# Minibinder variants against a Rhodobacterales ribbon-helix-helix protein

An aspartate on a loop stands out at this site, next to a helix that offers a phenylalanine among polar and acidic side chains. The target is a ribbon-helix-helix domain-containing protein from Rhodobacterales, and the binder is a helical minibinder of 78 residues. All structures and binding outcomes here are computational estimates, and none has been measured.

Target sequence: MCRLFVGADTSFWESNTRVFRVDGALLSLEIENFYWDVLERIARRDGMNTEQLVNTLYFEAIDADHTEGSFASFLRVCCGRFLDLLQKGEIPDDDTPIRELDADATLKREKQPRLRVVYEA

Starting binder: GPEEERLHSKKAKEALAEGRAFVARESIDLEDGKAMLEKLQLNLANASMYVEDPALYKSLKDQLNETIAALKAKMASQ

A model of the two together, with the target as the first chain:
């Protein structure tokens, strides 16, 4: 893999624990610095700091009755989805706030199977 | 701290008053409803972050959630 991955900044793999006040209590989150950097990038799109984004995503997850895995895992997947949607052009690579995007349209496209030509033998 | 708690509790109470008045209207514009919903949700997140008094936070949280639910119901019925 031409050292593209192993040669990256080693601080990306270092975990950092941050403590947030969320829902009237202290929440300790430990994730890799790579994901803290992505969360900050997402937050800046919408004029938030990371603490505001974490609180916003916390309540969104509760409202959607999201029960899969830990909250740390949920946040890492949000980071991965942000980068994937950005690469696909579903999130424009500009300063457009994420809250202004048509989430329903994007989610619908993700669930649709691709149309394929089927040849019968 | 105390200054952020006072600010964000005040902002949450202002958003509550605005949201309740909005829900009380006979009919609403759905785009204005979405904007009001975002404002209520933002103030819930900020109260969650900055309101340290447990009783004050629970009161604000309960009222914000009630108003958010009422607004969603009104928007669905328009």
């Amino acid at each position: 893999m031409c050292r593209l991955f192993v040669g990256a900044d080693t601080s990306f793999w270092e975990s950092n624990t941050r403590v947030f006040r969320v829902d009237g209590a202290l929440l300790s989150l430990e994730i890799e610095n790579f994901y803290w950097d992505v969360l900050e990038r997402i937050a800046r799109r919408d004029g938030m700091n990371t603490e505001q984004l974490v609180n916003t995503l916390y309540f969104e997850a509760i409202d959607a009755d999201h029960t899969e895995g830990s909250f740390a895992s949920f946040l890492r997947v949000c980071c991965g989805r942000f980068l994937d949607l950005l690469q696909k052009g579903e999130i424009p690579d500009d300063d457009t706030p994420i809250r202004e995007l048509d989430a329903d349209a994007t989610l619908k496209r993700e669930k649709q199977p691709r149309l394929r030509v089927v040849y019968e033998a | 701290g105390p200054e952020e708690e006072r600010l964000h509790s005040k902002k949450a109470k202002e958003a509550l008053a605005e949201g309740r008045a909005f829900v009380a209207r006979e009919s609403i514009d759905l785009e204005d409803g979405k904007a009001m919903l975002e404002k209520l949700q933002l103030n819930l997140a900020n109260a969650s972050m900055y309101v340290e008094d447990p009783a004050l936070y629970k009161s604000l949280k309960d009222q914000l959630n009630e108003t958010i639910a009422a607004l969603k119901a009104k928007m669905a019925s328009q």

The loop aspartate is target Asp23, which meets binder Ser48 from helix 2 and binder Tyr57 and Lys61 from helix 3. Binder helix 2 also lies against target Glu51, Gln52, Asn55 and Phe59. Every replacement is in the binder, and each mutant is built on and compared with the current lead, initially the starting design.

## Helix 2 and the adjoining loop

S48D/V51Q is expected to hurt binding greatly. Binder Ser48 hydrogen-bonds to target Asn55 and the Asp23 backbone while resting against Phe59, whereas binder Val51 has no lasting contact. The mutant cannot be placed reliably on the target. A negative charge beside Asp23 is a plausible cause, although the replacements are not separated.

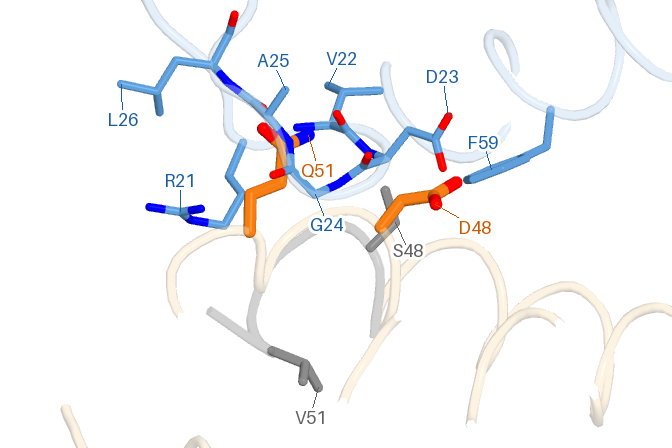
S48D/V51Q is overlaid on the earlier pose near target Asp23 and Phe59, with old side chains gray, new ones orange and target residues blue. Only one of the repeated predictions is pictured each time, with dashes for its possible hydrogen bonds; the description keeps to bonds found in a majority of the models.

M49I is predicted to stabilize the complex substantially and becomes the current lead. Binder Met49 lies against target Glu51 and Gln52. Isoleucine keeps that packing, extends it to Asn55 and adds a backbone hydrogen bond to target Arg21. Its compact, branched side chain may seat more snugly than flexible methionine.

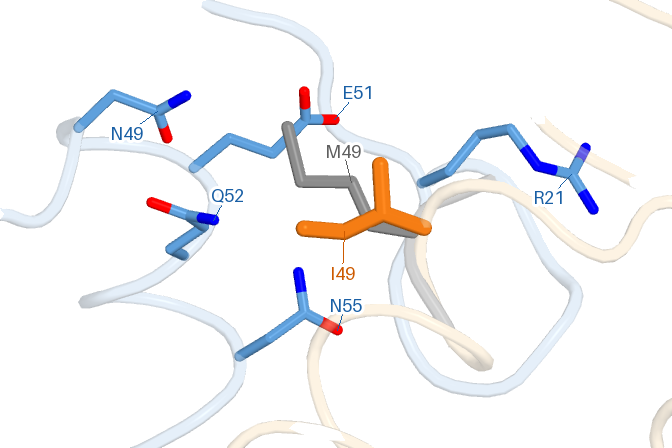
M49I is shown with target Arg21, Glu51, Gln52 and Asn55.

## The edge near target Arg99

L16I/K34R/E38A is superior by the score, and all three replacements carry forward. Binder position 16 stays out of the interface. Unlike the lysine, Arg34 brushes the target from Arg99 to Asp102, and Ala38 lies against Arg99 as the glutamate does. Elsewhere, binder Tyr57 loses its packing with target Gly24. Added positive charge may suit target Glu100 and Asp102, but no single replacement can take the credit.

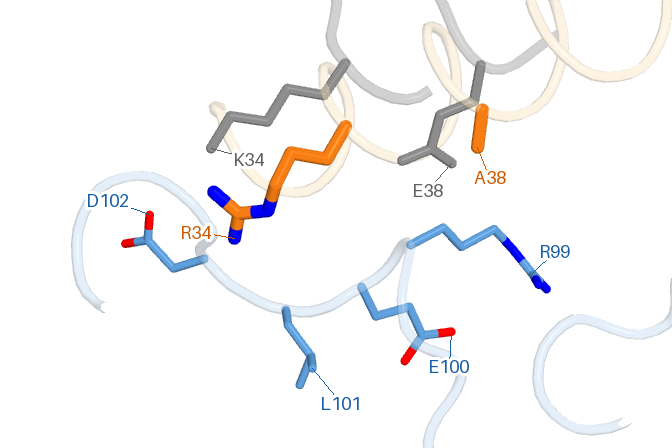
E38A and K34R are shown beside target Arg99, Glu100, Leu101 and Asp102.

## Around target Arg21 and Asp23

S48D/I49V/E52R is expected to be a much weaker binder. It alters the hydrogen-bonding Ser48, shortens Ile49 and reverses the charge of binder Glu52, which grazes target Arg21. No dependable pose emerges. The aspartate at 48 is again a suspect, though still in company.

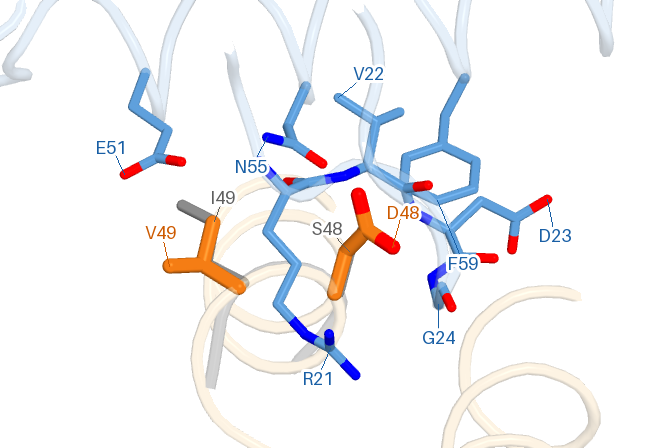
I49V and S48D are overlaid on the earlier pose near target Arg21, Asp23 and Asn55.

N46S/Y57V is predicted to destabilize the complex severely. In the current lead, binder Asn46 hydrogen-bonds to target Gln52, and binder Tyr57 both leans on and hydrogen-bonds to Asp23. The shorter side chains probably cannot span those gaps, although the mutant's placement is uncertain.

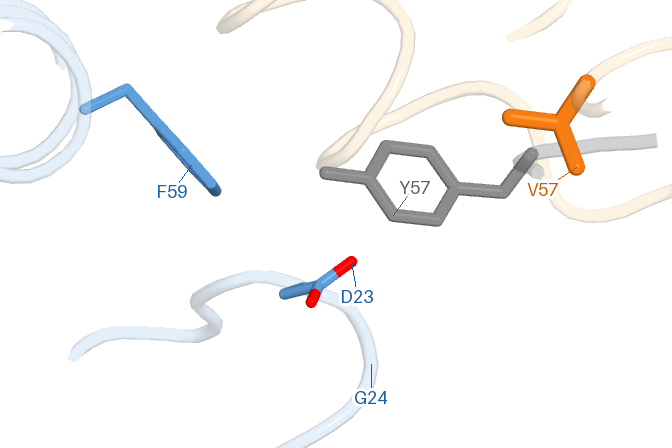
Y57V is shown with target Asp23, Gly24 and Phe59.

Y57R is inferior by the score. Arginine trades the tyrosine's hydrogen bond for a salt bridge with target Asp23 and packs against Asp23 and Gly24. Binder Ser48 gains a backbone-to-backbone hydrogen bond with Asp23, while binder Ile49 loses its bond to Arg21. An attractive charge pair evidently need not pay off, perhaps because neighboring contacts shift to accommodate it.

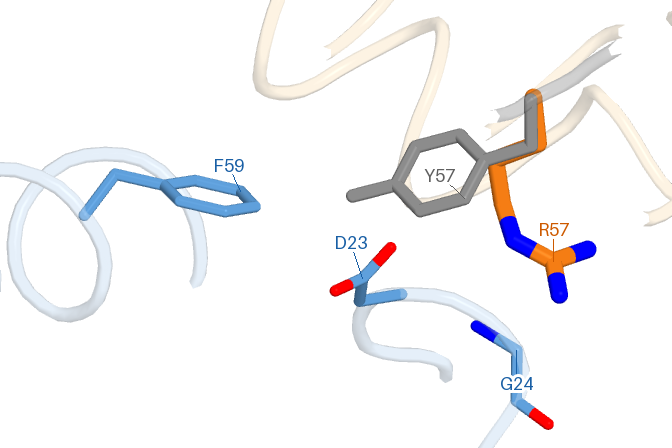
Y57R appears beside target Asp23, Gly24 and Phe59.

E52Y leaves predicted binding about the same and is not kept. Tyrosine rests against target Arg21, which the glutamate only skims, but fuller contact from this binder loop brings no clear benefit.

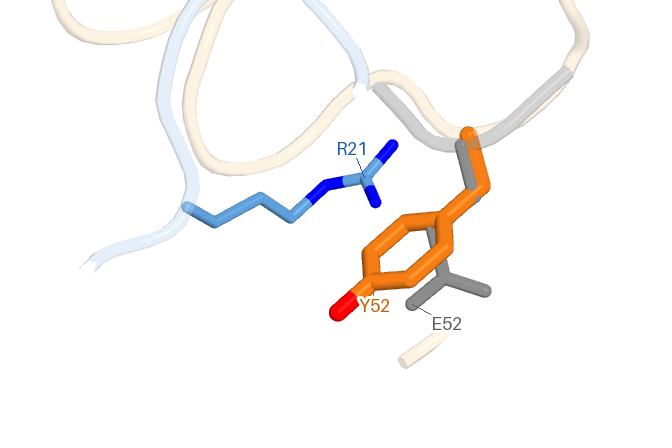
E52Y is shown with target Arg21.

## The middle of helix 2

L42F/A45E/S48A is far inferior by the score. Binder Leu42 lightly touches target Met48 and Gln52, and binder Ala45 sits against Asn55. The mutant enlarges both and removes the Ser48 hydroxyl, and no trustworthy pose results. Crowding and lost hydrogen bonding could each contribute.

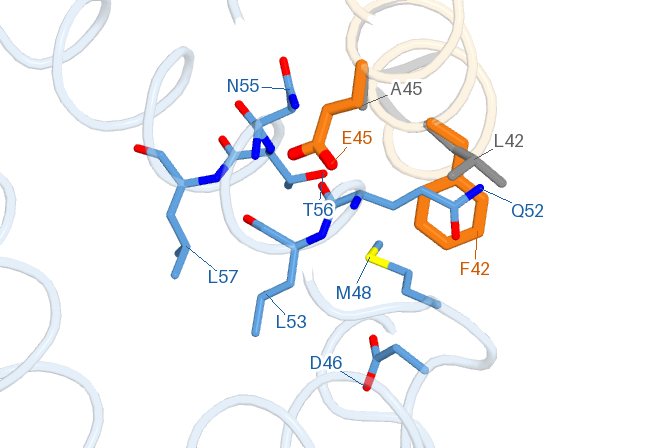
A45E and L42F are overlaid on the earlier pose near target Met48, Gln52 and Asn55.

## Helix 1

S9A/K13N is expected to make little difference, so the current lead stands. Neither position holds a steady contact with the target before or after replacement, which fits the neutral result.

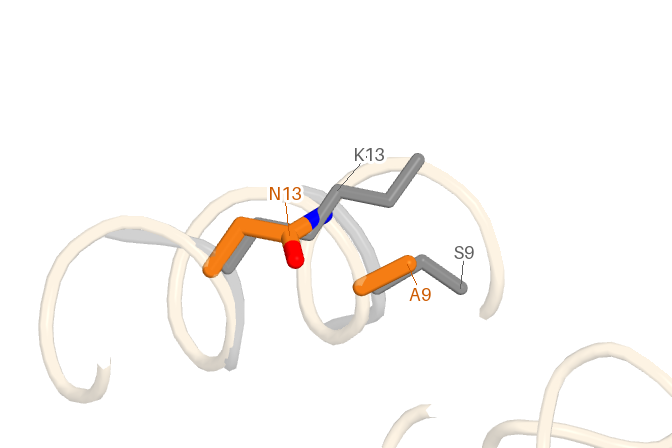
S9A/K13N is shown with no target residue close enough to draw.

## Along target Asn55, Phe59 and Asp63

S48E is predicted to destabilize the complex greatly. The serine's bonds to target Asn55 and the Asp23 backbone give way to an uncertain pose, so a change here is enough by itself to upset the modelled interface. Together with the aspartate and alanine mutants, this suggests a need for a small, neutral hydrogen-bond donor.

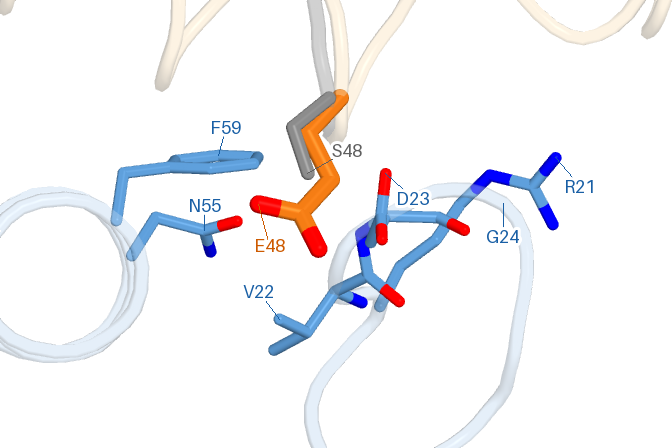
S48E is overlaid on the earlier pose among target Asp23, Asn55 and Phe59.

With S48I/K61Y, the design is expected to be a far weaker binder. It gives up the serine hydroxyl and the charge that lets binder Lys61 form a salt bridge with target Asp23. Either loss could matter, and the model settles on no convincing arrangement.

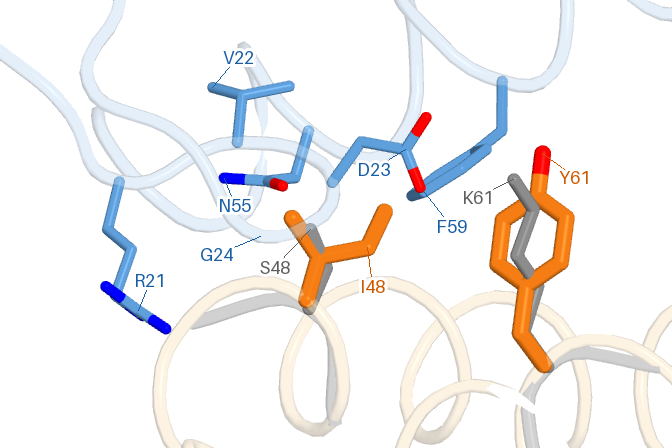
S48I/K61Y is laid onto the earlier pose near target Asp23, Gly24 and Asn55.

A45R/K72I is expected to hurt considerably. Arginine may not fit where binder Ala45 meets target Asn55, and isoleucine cannot reproduce the salt bridge from binder Lys72 to target Asp63. The mutant's own contacts cannot be assigned with confidence.

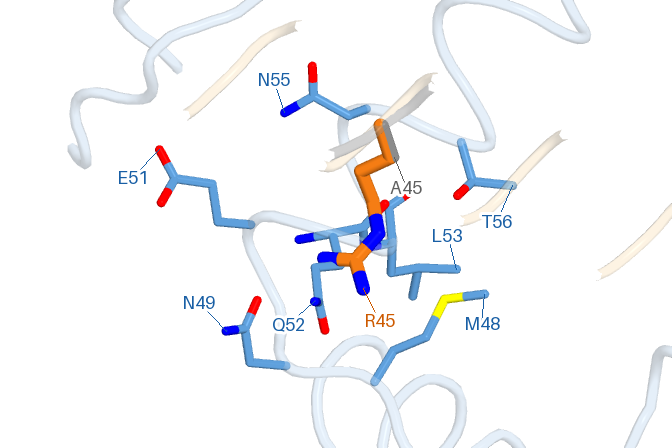
A45R is overlaid on the earlier pose beside target Gln52, Asn55 and Thr56.

Q41Y/L42N is expected to help and becomes the current lead. Binder Gln41 only grazes target Thr56 and Glu60, whereas Tyr41 lies against Phe59, Glu60 and Asp63 and hydrogen-bonds to Asp63. Binder position 42 remains marginal, still brushing target Met48 and exchanging Gln52 for Thr56. The gain comes despite loss of the Lys72 salt bridge to Asp63. The tyrosine's ring and hydroxyl offer a plausible explanation, but the result belongs to the pair.

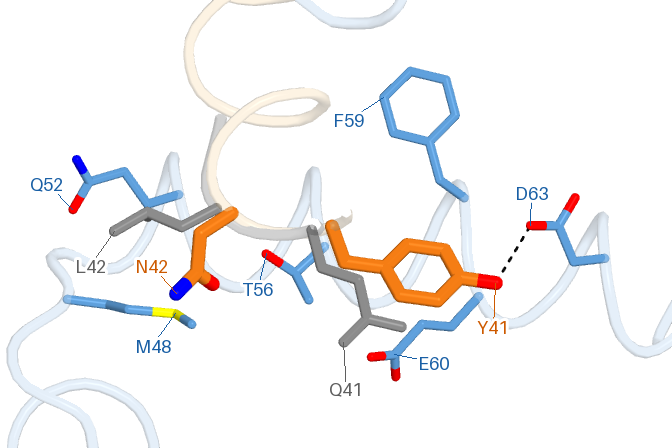
Q41Y/L42N is shown with target Met48, Thr56, Phe59, Glu60 and Asp63.

## Across the face of helices 2 and 3

By the score, R34M/A45H is greatly inferior. Binder Arg34 now rests against target Asp102, and methionine removes its charge, while histidine puts a ring where Ala45 meets target Asn55. With no reliable pose, weaker attraction and crowding both remain possibilities.

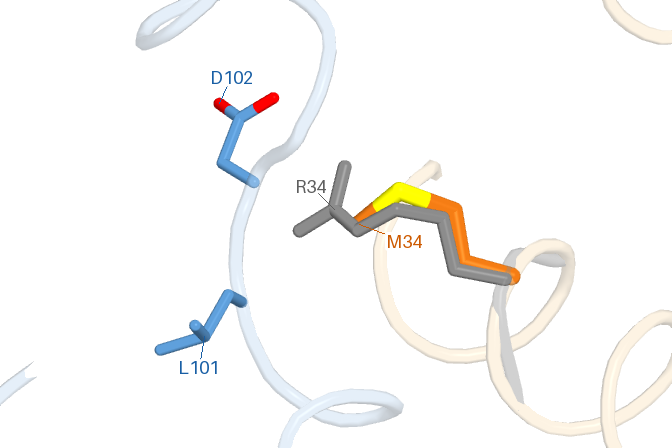
R34M is overlaid on the earlier pose near target Leu101 and Asp102.

A45S/N46H/Y57R is predicted to destabilize the complex sharply. It changes the binder's partners for target Asn55, Gln52 and Asp23 at once, leaving the docking uncertain. The drop exceeds that of Y57R alone in an earlier lead, which suggests that the helix 2 replacements add a cost.

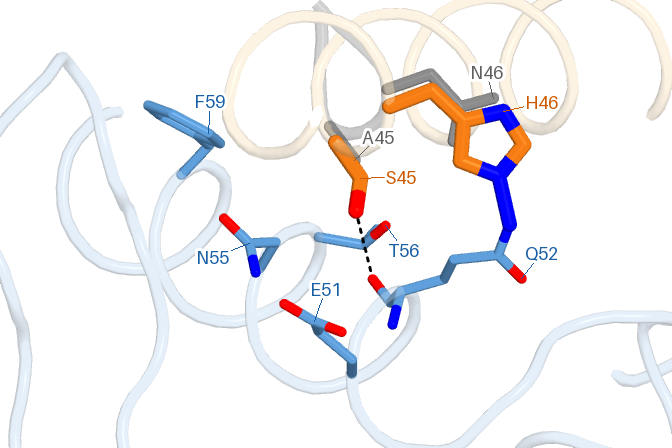
A45S and N46H are shown with target Glu51, Gln52 and Asn55.

R34Y/A38Y/Y57A is expected to be a much weaker binder. Bulky rings replace the side chains that meet target Asp102 and Arg99, and alanine removes the ring and hydroxyl that engage Asp23. The predicted placement is too doubtful to show which end of the interface suffers more.

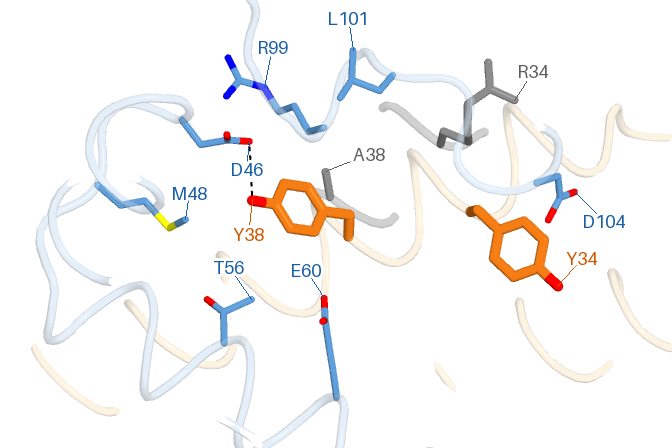
A38Y and R34Y are shown near target Met48, Arg99 and Leu101.

A45Q/S48W is expected to hurt severely. Both original side chains are small and contact target Asn55. Glutamine and tryptophan probably need more room than is available, and the serine hydroxyl disappears too, though no firm pose confirms either explanation.

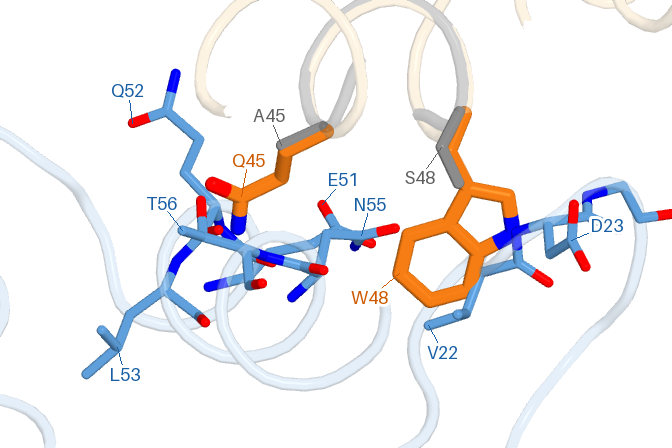
S48W and A45Q are laid onto the earlier pose near target Asp23, Gln52 and Asn55.

I49E/Y57H/N65H is far inferior by the score. Binder Ile49 packs against target Glu51, Gln52 and Asn55, where glutamate could be repelled by Glu51. Histidine may fall short of the tyrosine's bond to Asp23, while binder Asn65 has only a glancing contact with target Asp63 to lose. The new contacts are unresolved.

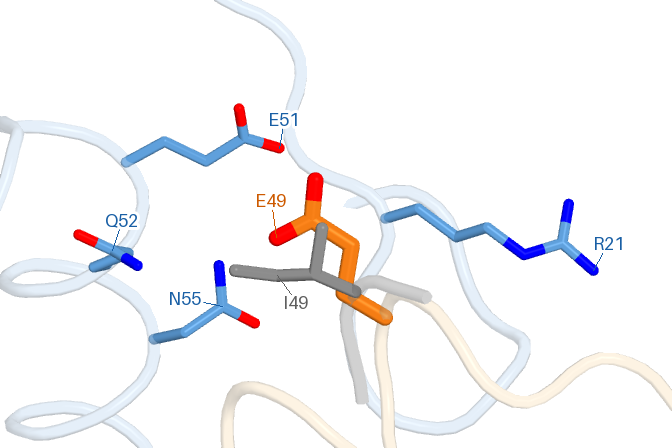
I49E is shown with target Arg21, Glu51, Gln52 and Asn55.

L44I/I49Y/K61N is predicted to destabilize the complex greatly. It reshapes binder Leu44 against target Phe59, enlarges Ile49 and removes the lysine that pairs with target Asp23. Poorer fit and lost charge pairing may both contribute, but the mutant has no dependable pose.

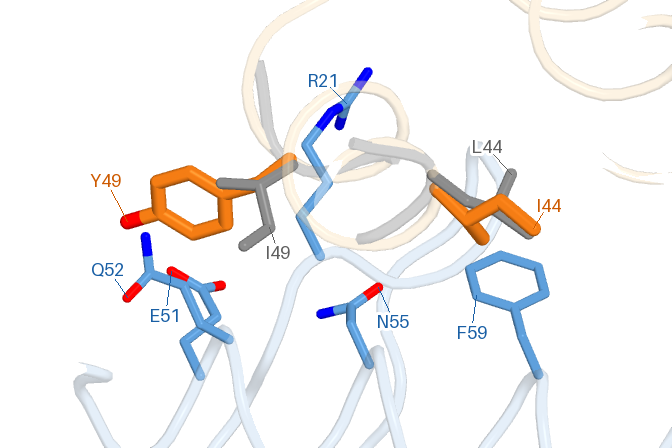
I49Y and L44I are overlaid on the earlier pose near target Glu51, Asn55 and Phe59.

## The whole interface

The best design overall carries L16I/K34R/E38A/Q41Y/L42N/M49I. It is expected to be a far stronger binder than the start, and its interface is predicted with confidence.

Final binder: GPEEERLHSKKAKEAIAEGRAFVARESIDLEDGRAMLAKLYNNLANASIYVEDPALYKSLKDQLNETIAALKAKMASQ

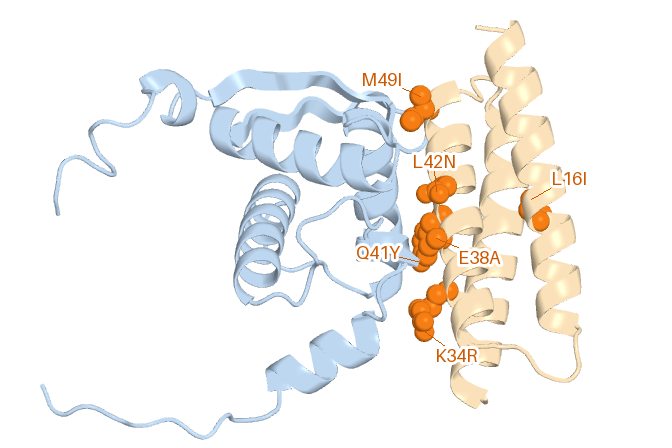
The final complex shows the target in pale blue and the binder in pale orange, with side chains that differ from the start as orange spheres.

The predictions favor a closely fitting helix 2, with a small hydrogen-bonding serine at binder position 48 and a compact, branched isoleucine at 49. These preferences are backed by single replacements, as is tyrosine over arginine at 57, which joins Lys61 in holding target Asp23.

Evidence for the other binder positions comes from combined replacements. It favors Tyr41 and Leu44 against target Phe59, with the tyrosine hydroxyl reaching Asp63, a small Ala45 against Asn55, and the Asn46 amide for Gln52. At the edge, binder Arg34 and Ala38 suit target Asp102 and Arg99.

The predictions argue against acidic or bulky residues at 48 and, less directly, against enlarging 45, putting an acid or ring at 49, or stripping Asp23 of its partners. The replacements tried at binder positions 9, 13 and 52 offer no clear predicted gain.